The target was UPF0346 protein AMD00_10415 from Bacillales.

Target sequence: MNQSFYSYVQTFRGGGKNDEKSMFAEAAFHDHSFPKQSTDFHILSRYIEEKVDEEMSARVFDELWYLYELKYN

Starting nanobody (VHH), numbered sequentially along the chain: QVQLQESGGGLEQPGGSLRLSCATSGVNFKVNLMGWYRQAPGKQRELVATFFGPGYTRYADFVEGRFTISRDNAKNTVYLQMNGLRPEDTAVYYCHAFVQDLVTGEHSSYWGQGTQVTVSS

All structures and binding changes reported here were computed by a predictive model, not measured.

## Variant 1: L33M

L33M replaced a CDR1 leucine that rested against target D62 and Y66. The variant ranked worse than the starting design, which remained the current lead. Methionine kept both contacts, but binder T50 lost its hold on target D62, and binder L47 left target A58. The longer side chain may have disturbed the fit of its neighbours.

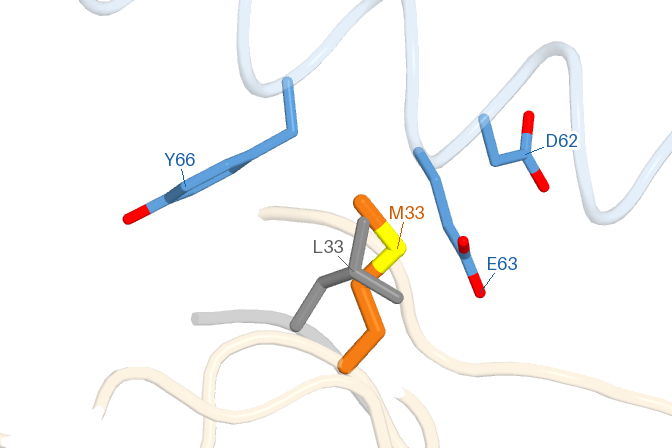
L33M near target D62, E63 and Y66, with the old side chain in gray, the new one in orange and target residues in blue. Each close-up shows one of several predicted models, with close polar atoms joined by dashes; the description keeps to bonds found in a majority of the models.

## Variant 2: F52W

In CDR2, F52W enlarged a ring that touched target F41, D62 and W65. The substitution was predicted to impair binding. Tryptophan traded target W65 for Y66, and binder Y56 lost its hydrogen bond to W65, suggesting that the larger ring fitted only with some rearrangement.

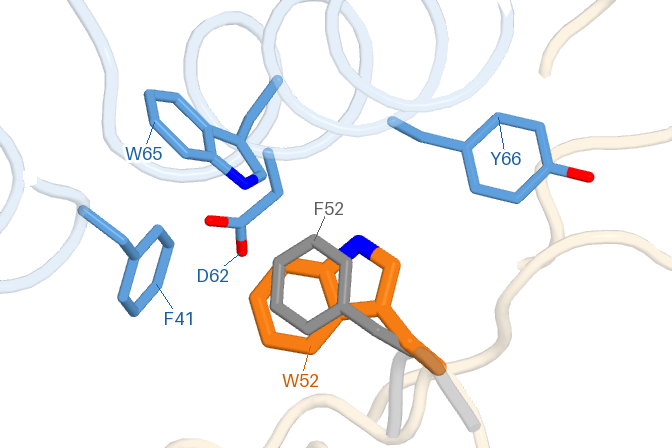
F52W with target F41, D62, W65 and Y66.

## Variant 3: G53D

G53D added an acidic side chain to a CDR2 glycine that had no consistent target partner. Predicted binding was essentially unchanged, and glycine was retained. The aspartate only grazed target Y66, probably lying too far out to matter.

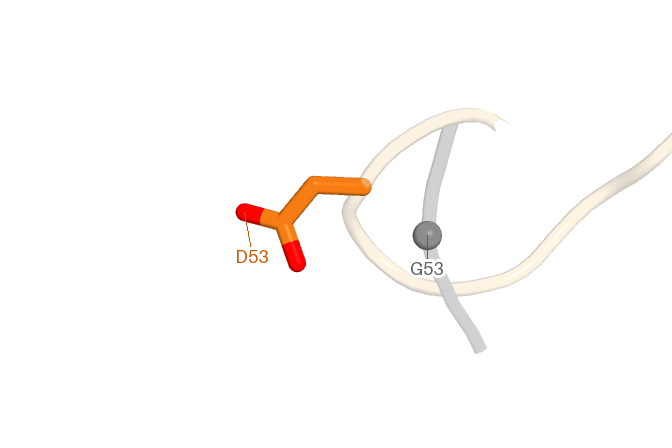
G53D, with no target residue near enough to be drawn.

## Variant 4: Y56M

Y56M removed the CDR2 tyrosine that hydrogen-bonded to target W65. The variant ranked about level with the current lead and was not adopted. Methionine leaned against target F41 instead, a nonpolar contact that may have offset the loss of the tyrosine.

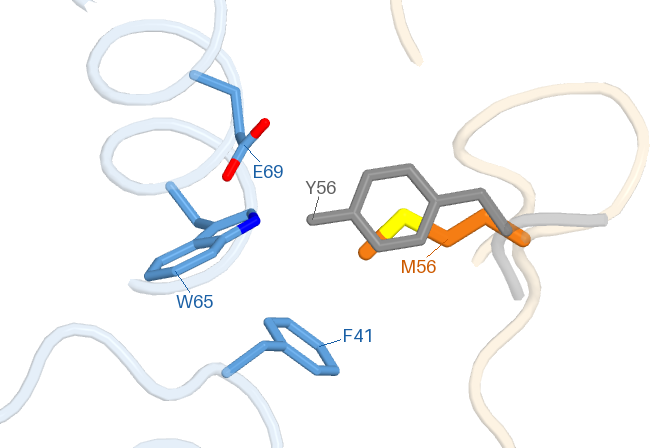
Y56M with target F41, W65 and E69.

## Variant 5: R58L

R58L replaced a CDR2 arginine that formed salt bridges with target E49 and D62, lay against F41 and hydrogen-bonded to the backbone of A58. The modelled interface deteriorated sharply. The nanobody could not be placed reliably, so its new contacts were unknown. Leucine offers neither charge nor side-chain hydrogen bonds, which probably made it a poor partner for this acidic patch.

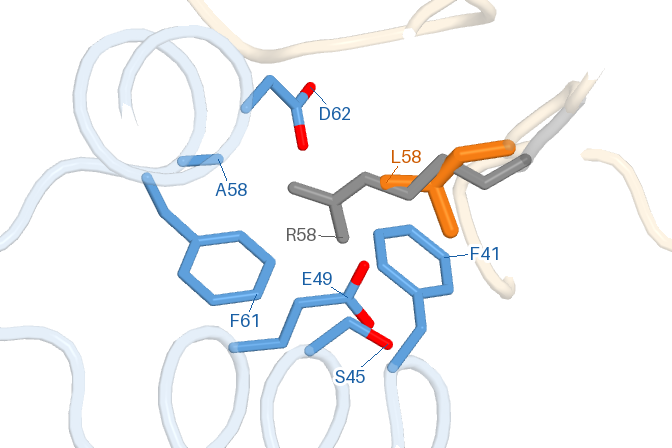
R58L laid onto the earlier design's pose, with target F41, E49, A58 and D62.

## Variant 6: F98W

F98W enlarged a CDR3 ring seated among target K21, E63, Y66 and L67. This variant was expected to be a weaker binder. Tryptophan kept those partners and binder L33 gained contact with target E63, but binder H96 lost its hydrogen bond and packing with E63, and binder H107 left L67. The added bulk apparently displaced neighbouring CDR3 side chains.

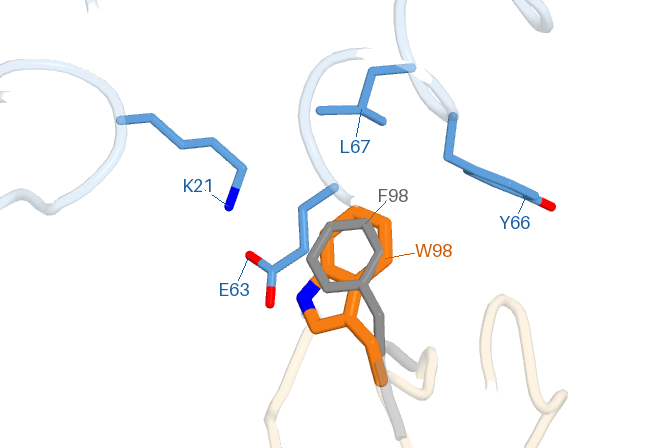
F98W with target K21, E63, Y66 and L67.

## Variant 7: H107M

H107M exchanged a CDR3 histidine touching target L67 for a flexible, nonpolar residue. The ranking hardly moved, and histidine stayed. Methionine reached target Y66 as well as L67, so the position seemed tolerant, although the extra contact brought no evident benefit.

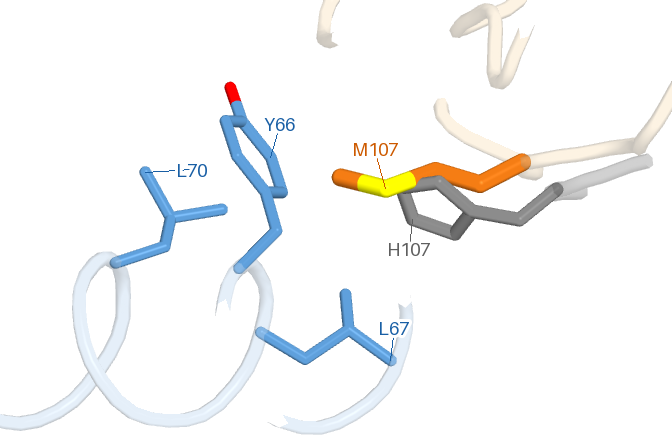
H107M with target Y66, L67 and L70.

## Variant 8: L33E

L33E put a negative charge in place of the CDR1 leucine beside target D62 and Y66. It was predicted to destabilize the complex severely, and no dependable binding orientation emerged. Repulsion from target D62 and nearby E63 could explain why glutamate fared worse than neutral methionine had.

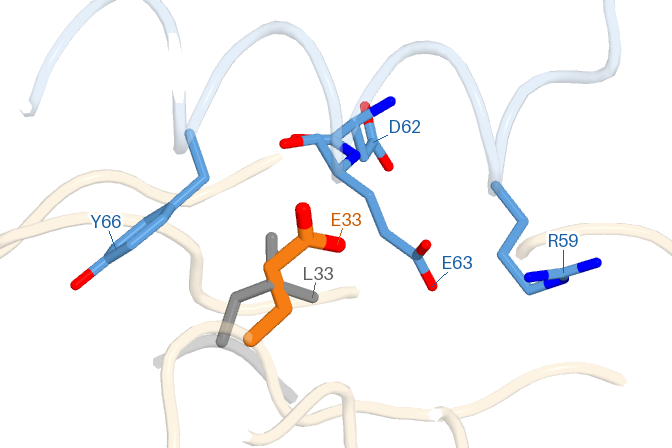
L33E laid onto the earlier design's pose, with target R59, D62, E63 and Y66.

## Variant 9: N32H

N32H replaced a small, polar CDR1 residue lying against target Y66. The modelled interface improved, and this variant became the current lead. Histidine touched the same tyrosine, with no contact changes elsewhere. Its ring may have offered a better packing surface than the asparagine amide.

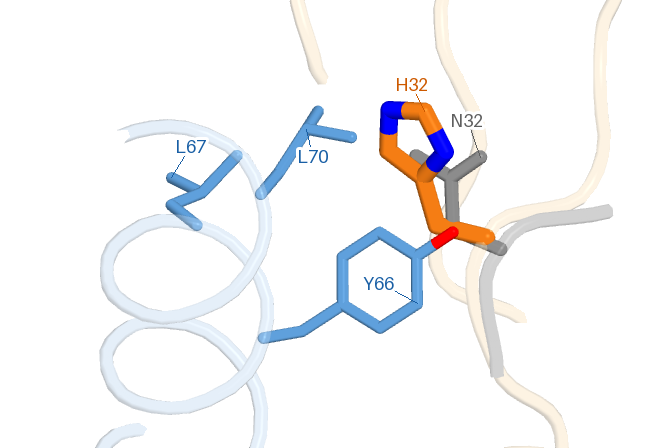
N32H with target Y66, L67 and L70.

## Variant 10: Y56L

On the N32H background, Y56L replaced the CDR2 tyrosine that hydrogen-bonded to target W65. The variant ranked far worse. Leucine found no lasting partner, and although binder L33 reached target E63, binder T50 lost its hydrogen bond and packing with target D62. Since methionine had been tolerated, the missing W65 bond was an unlikely sole cause. The shorter, branched leucine may have been unable to compensate by reaching target F41.

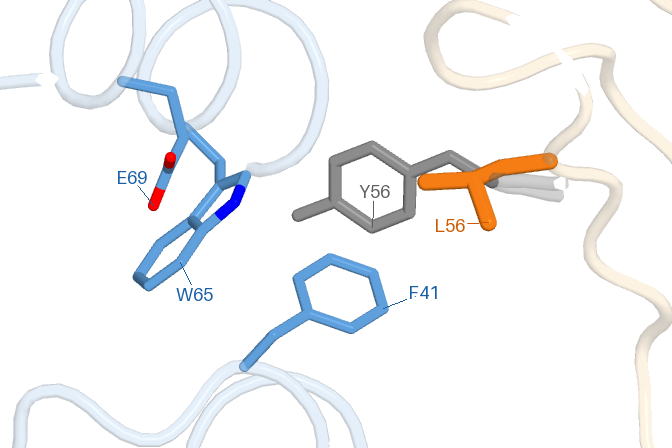
Y56L with target F41, W65 and E69.

## Variant 11: P54N

P54N exchanged a CDR2 proline, which made no persistent target contact, for a more flexible polar residue. The substitution was predicted to improve binding, making N32H+P54N the current lead. Asparagine settled against target Y66, while binder L33 switched from Y66 to E63 and binder Y56 lost its bond to target W65. Releasing the proline's backbone constraint may have let the loop approach Y66.

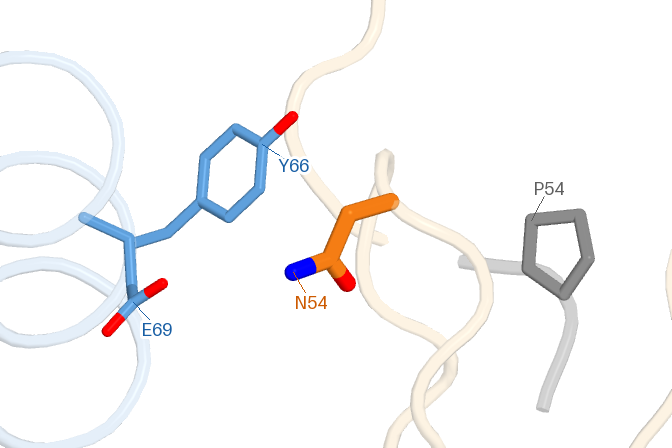
P54N with target Y66 and E69, the old binder laid onto the new pose.

## Variant 12: S109R

S109R replaced a CDR3 serine that hydrogen-bonded to target R59 and E63. A much weaker binder was expected, and the modelled placement was too uncertain to assign contacts. Arginine was probably too large for the space the hydroxyl occupied, and it would have brought a positive charge close to target R59.

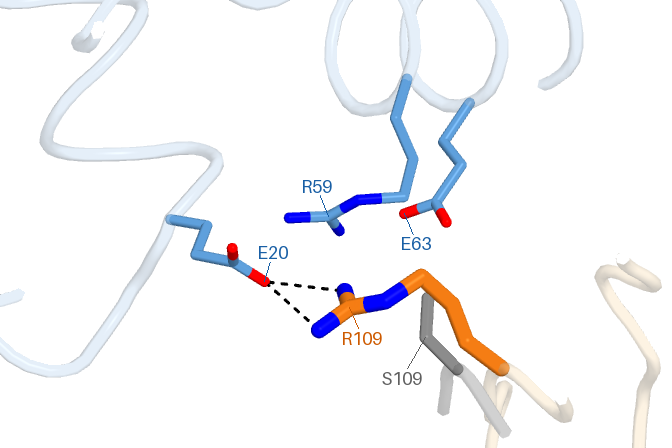
S109R with target E20, R59 and E63.

## Variant 13: R58V

R58V shortened the CDR2 arginine, which in the current lead touched target F41 and formed a salt bridge with D62. The change was predicted to impair binding greatly. Valine preserved only the F41 contact. Together with R58L, this suggested that nonpolar packing could not replace the charge and reach of arginine.

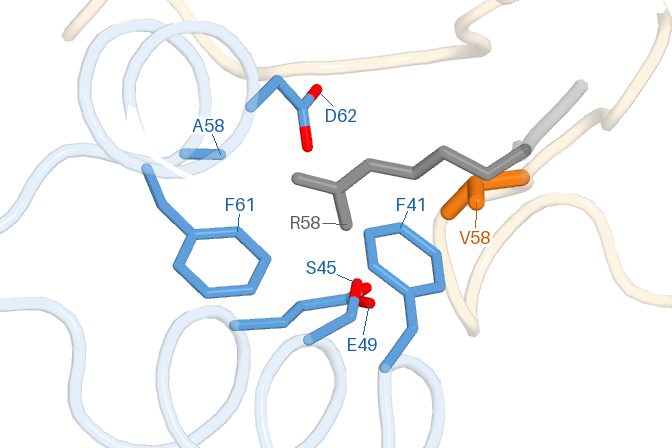
R58V with target F41, E49, A58 and D62.

## Variant 14: H32L

H32L placed an aliphatic residue at the CDR1 position where histidine touched target Y66. It was predicted to stabilize the complex, and N32L+P54N became the current lead. Leucine stayed against Y66, binder N54 gained a backbone-mediated hydrogen bond with that tyrosine, and binder L33 left target E63. The progression from asparagine through histidine to leucine suggested that Y66 favored a less polar partner here, with no need for ring stacking.

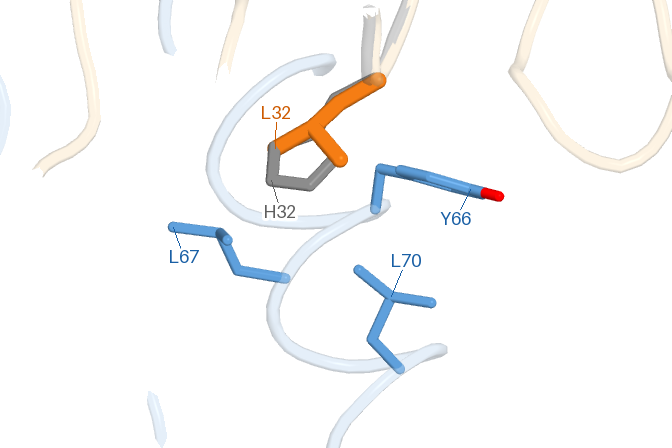
H32L with target Y66, L67 and L70.

## Variant 15: F52K

F52K introduced a charged chain in place of the CDR2 ring, which now contacted target F41, D62 and Y66. The modelled interface deteriorated markedly. Lysine retained only F41, the nanobody shifted on the target, and binder L47 and T50 lost target A58 and D62, respectively. Despite the nearby acid, this site appeared to need a nonpolar ring of about phenylalanine's size.

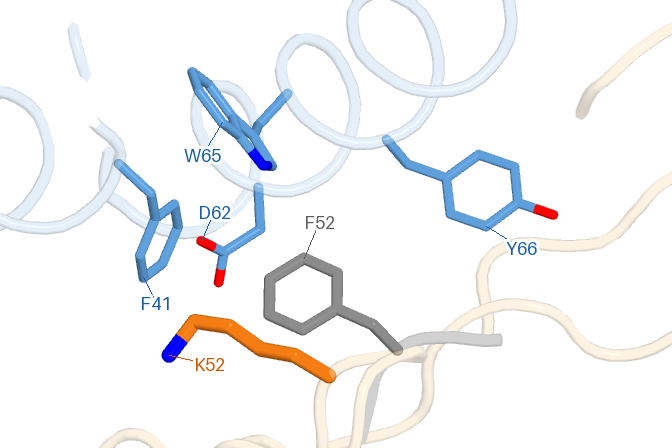
F52K with target F41, D62, W65 and Y66.

## Variant 16: F98W

F98W was applied to the current lead, whose CDR3 phenylalanine touched target K21, E63 and L67. The variant ranked worse. Tryptophan kept these contacts, while binder L33 reached target E63 and binder Y56 hydrogen-bonded to target H42. However, binder N54 and H96 lost their hydrogen bonds to target Y66 and E63, and binder H107 left target L67. The H96 and H107 losses on both backgrounds supported crowding within CDR3 as the cause.

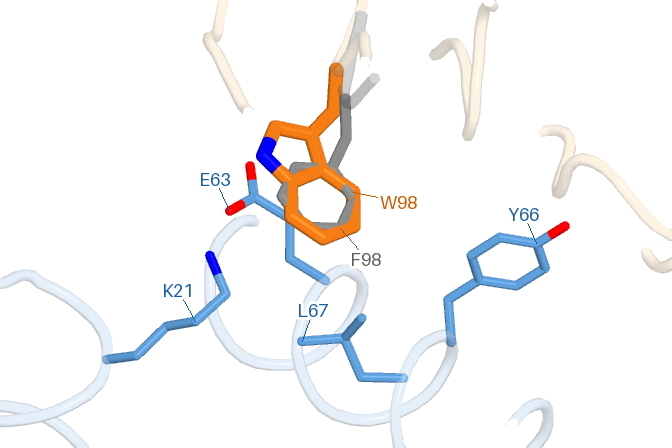
F98W beside target K21, E63, Y66 and L67.

## Variant 17: N54P

N54P restored the original CDR2 proline where asparagine lay against target Y66 and shared a backbone hydrogen bond with it. The reversion was expected to be a weaker binder. Proline did not engage the target, although binder L33 regained Y66 and binder Y56 regained its bond to target W65. These restored contacts seemed to be worth less than those of the asparagine.

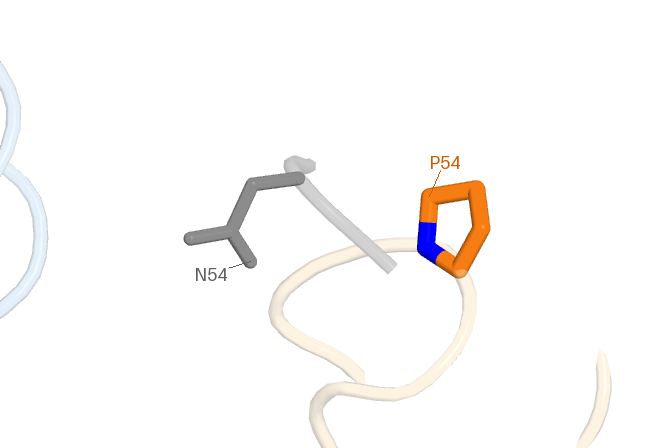
N54P, with the old binder laid onto the new pose and no target residue near enough to be drawn.

## Variant 18: N54R

N54R put a long, positively charged side chain in place of the same asparagine beside target Y66. This was predicted to destabilize the complex substantially. Arginine made no sustained target contact, and binder H107 lost target L67. The earlier gain therefore probably depended on the compact asparagine itself, beyond the removal of proline.

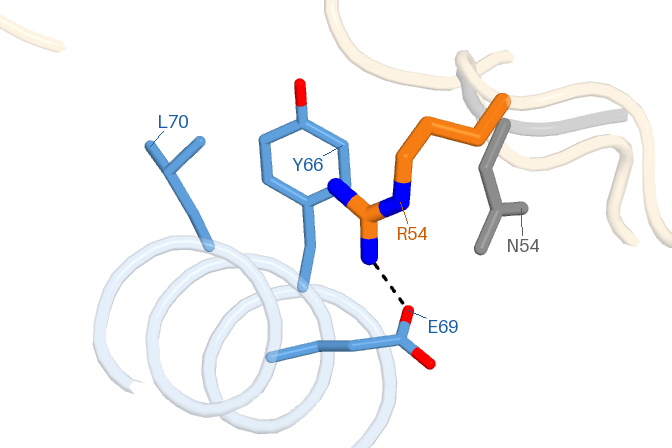
N54R with target Y66, E69 and L70.

## Variant 19: T50I

T50I removed the hydroxyl of a CDR2 threonine that touched and hydrogen-bonded to target D62. The variant ranked far below the current lead. Isoleucine still touched D62 but lacked the bond, and binder L33, L47 and F52 lost target D62, A58 and F41, respectively. Binder R58 gained a hydrogen bond to target S45 and packing against D62. A bulkier, nonpolar group beside the carboxylate probably both deprived it of a partner and unsettled the surrounding contacts.

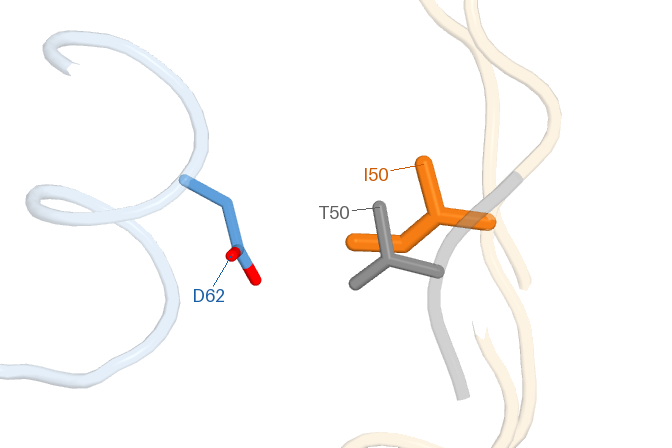
T50I with target D62.

## Final design

The best design was variant 14, carrying N32L+P54N. It ranked far better than the starting nanobody, and its interface was predicted with confidence. Both substituted residues contacted target Y66.

Final sequence: QVQLQESGGGLEQPGGSLRLSCATSGVNFKVLLMGWYRQAPGKQRELVATFFGNGYTRYADFVEGRFTISRDNAKNTVYLQMNGLRPEDTAVYYCHAFVQDLVTGEHSSYWGQGTQVTVSS

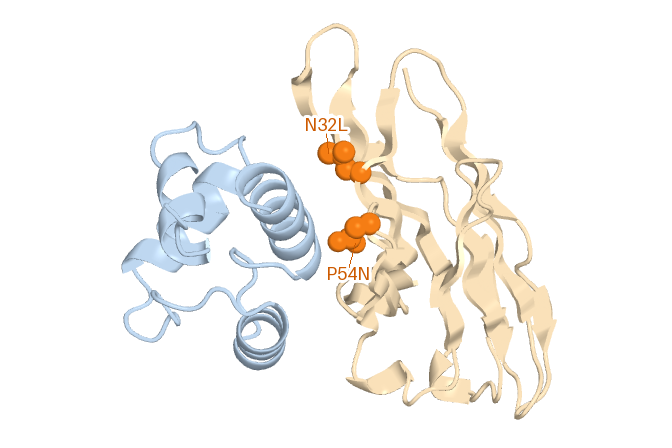
The final complex, with the target in pale blue, the binder in pale orange and the N32L+P54N side chains as orange spheres.

## What the predictions favored

On this largely helical site, the predictions favored a binder that met target D62 with a salt bridge from R58 and a hydrogen bond from T50, flanked by nonpolar L33 and F52. The gains came around target Y66, from a hydrophobic leucine at binder position 32 and a compact asparagine at 54. In CDR3, phenylalanine was preferred at 98, and a small hydrogen-bonding serine at 109 facing target R59 and E63. Binder H96 and framework residues Y37, Q44, L47, D61 and W111 also contacted the target in the final model but were never varied.

The predictions disfavored aliphatic replacements at binder positions 50 and 58, tryptophan at 52 or 98, methionine at 33, proline at 54 and leucine at 56. The charges introduced by L33E, F52K, N54R and S109R were all heavily penalized. G53D, Y56M and H107M were tolerated, but their new contacts brought no predicted gain in binding.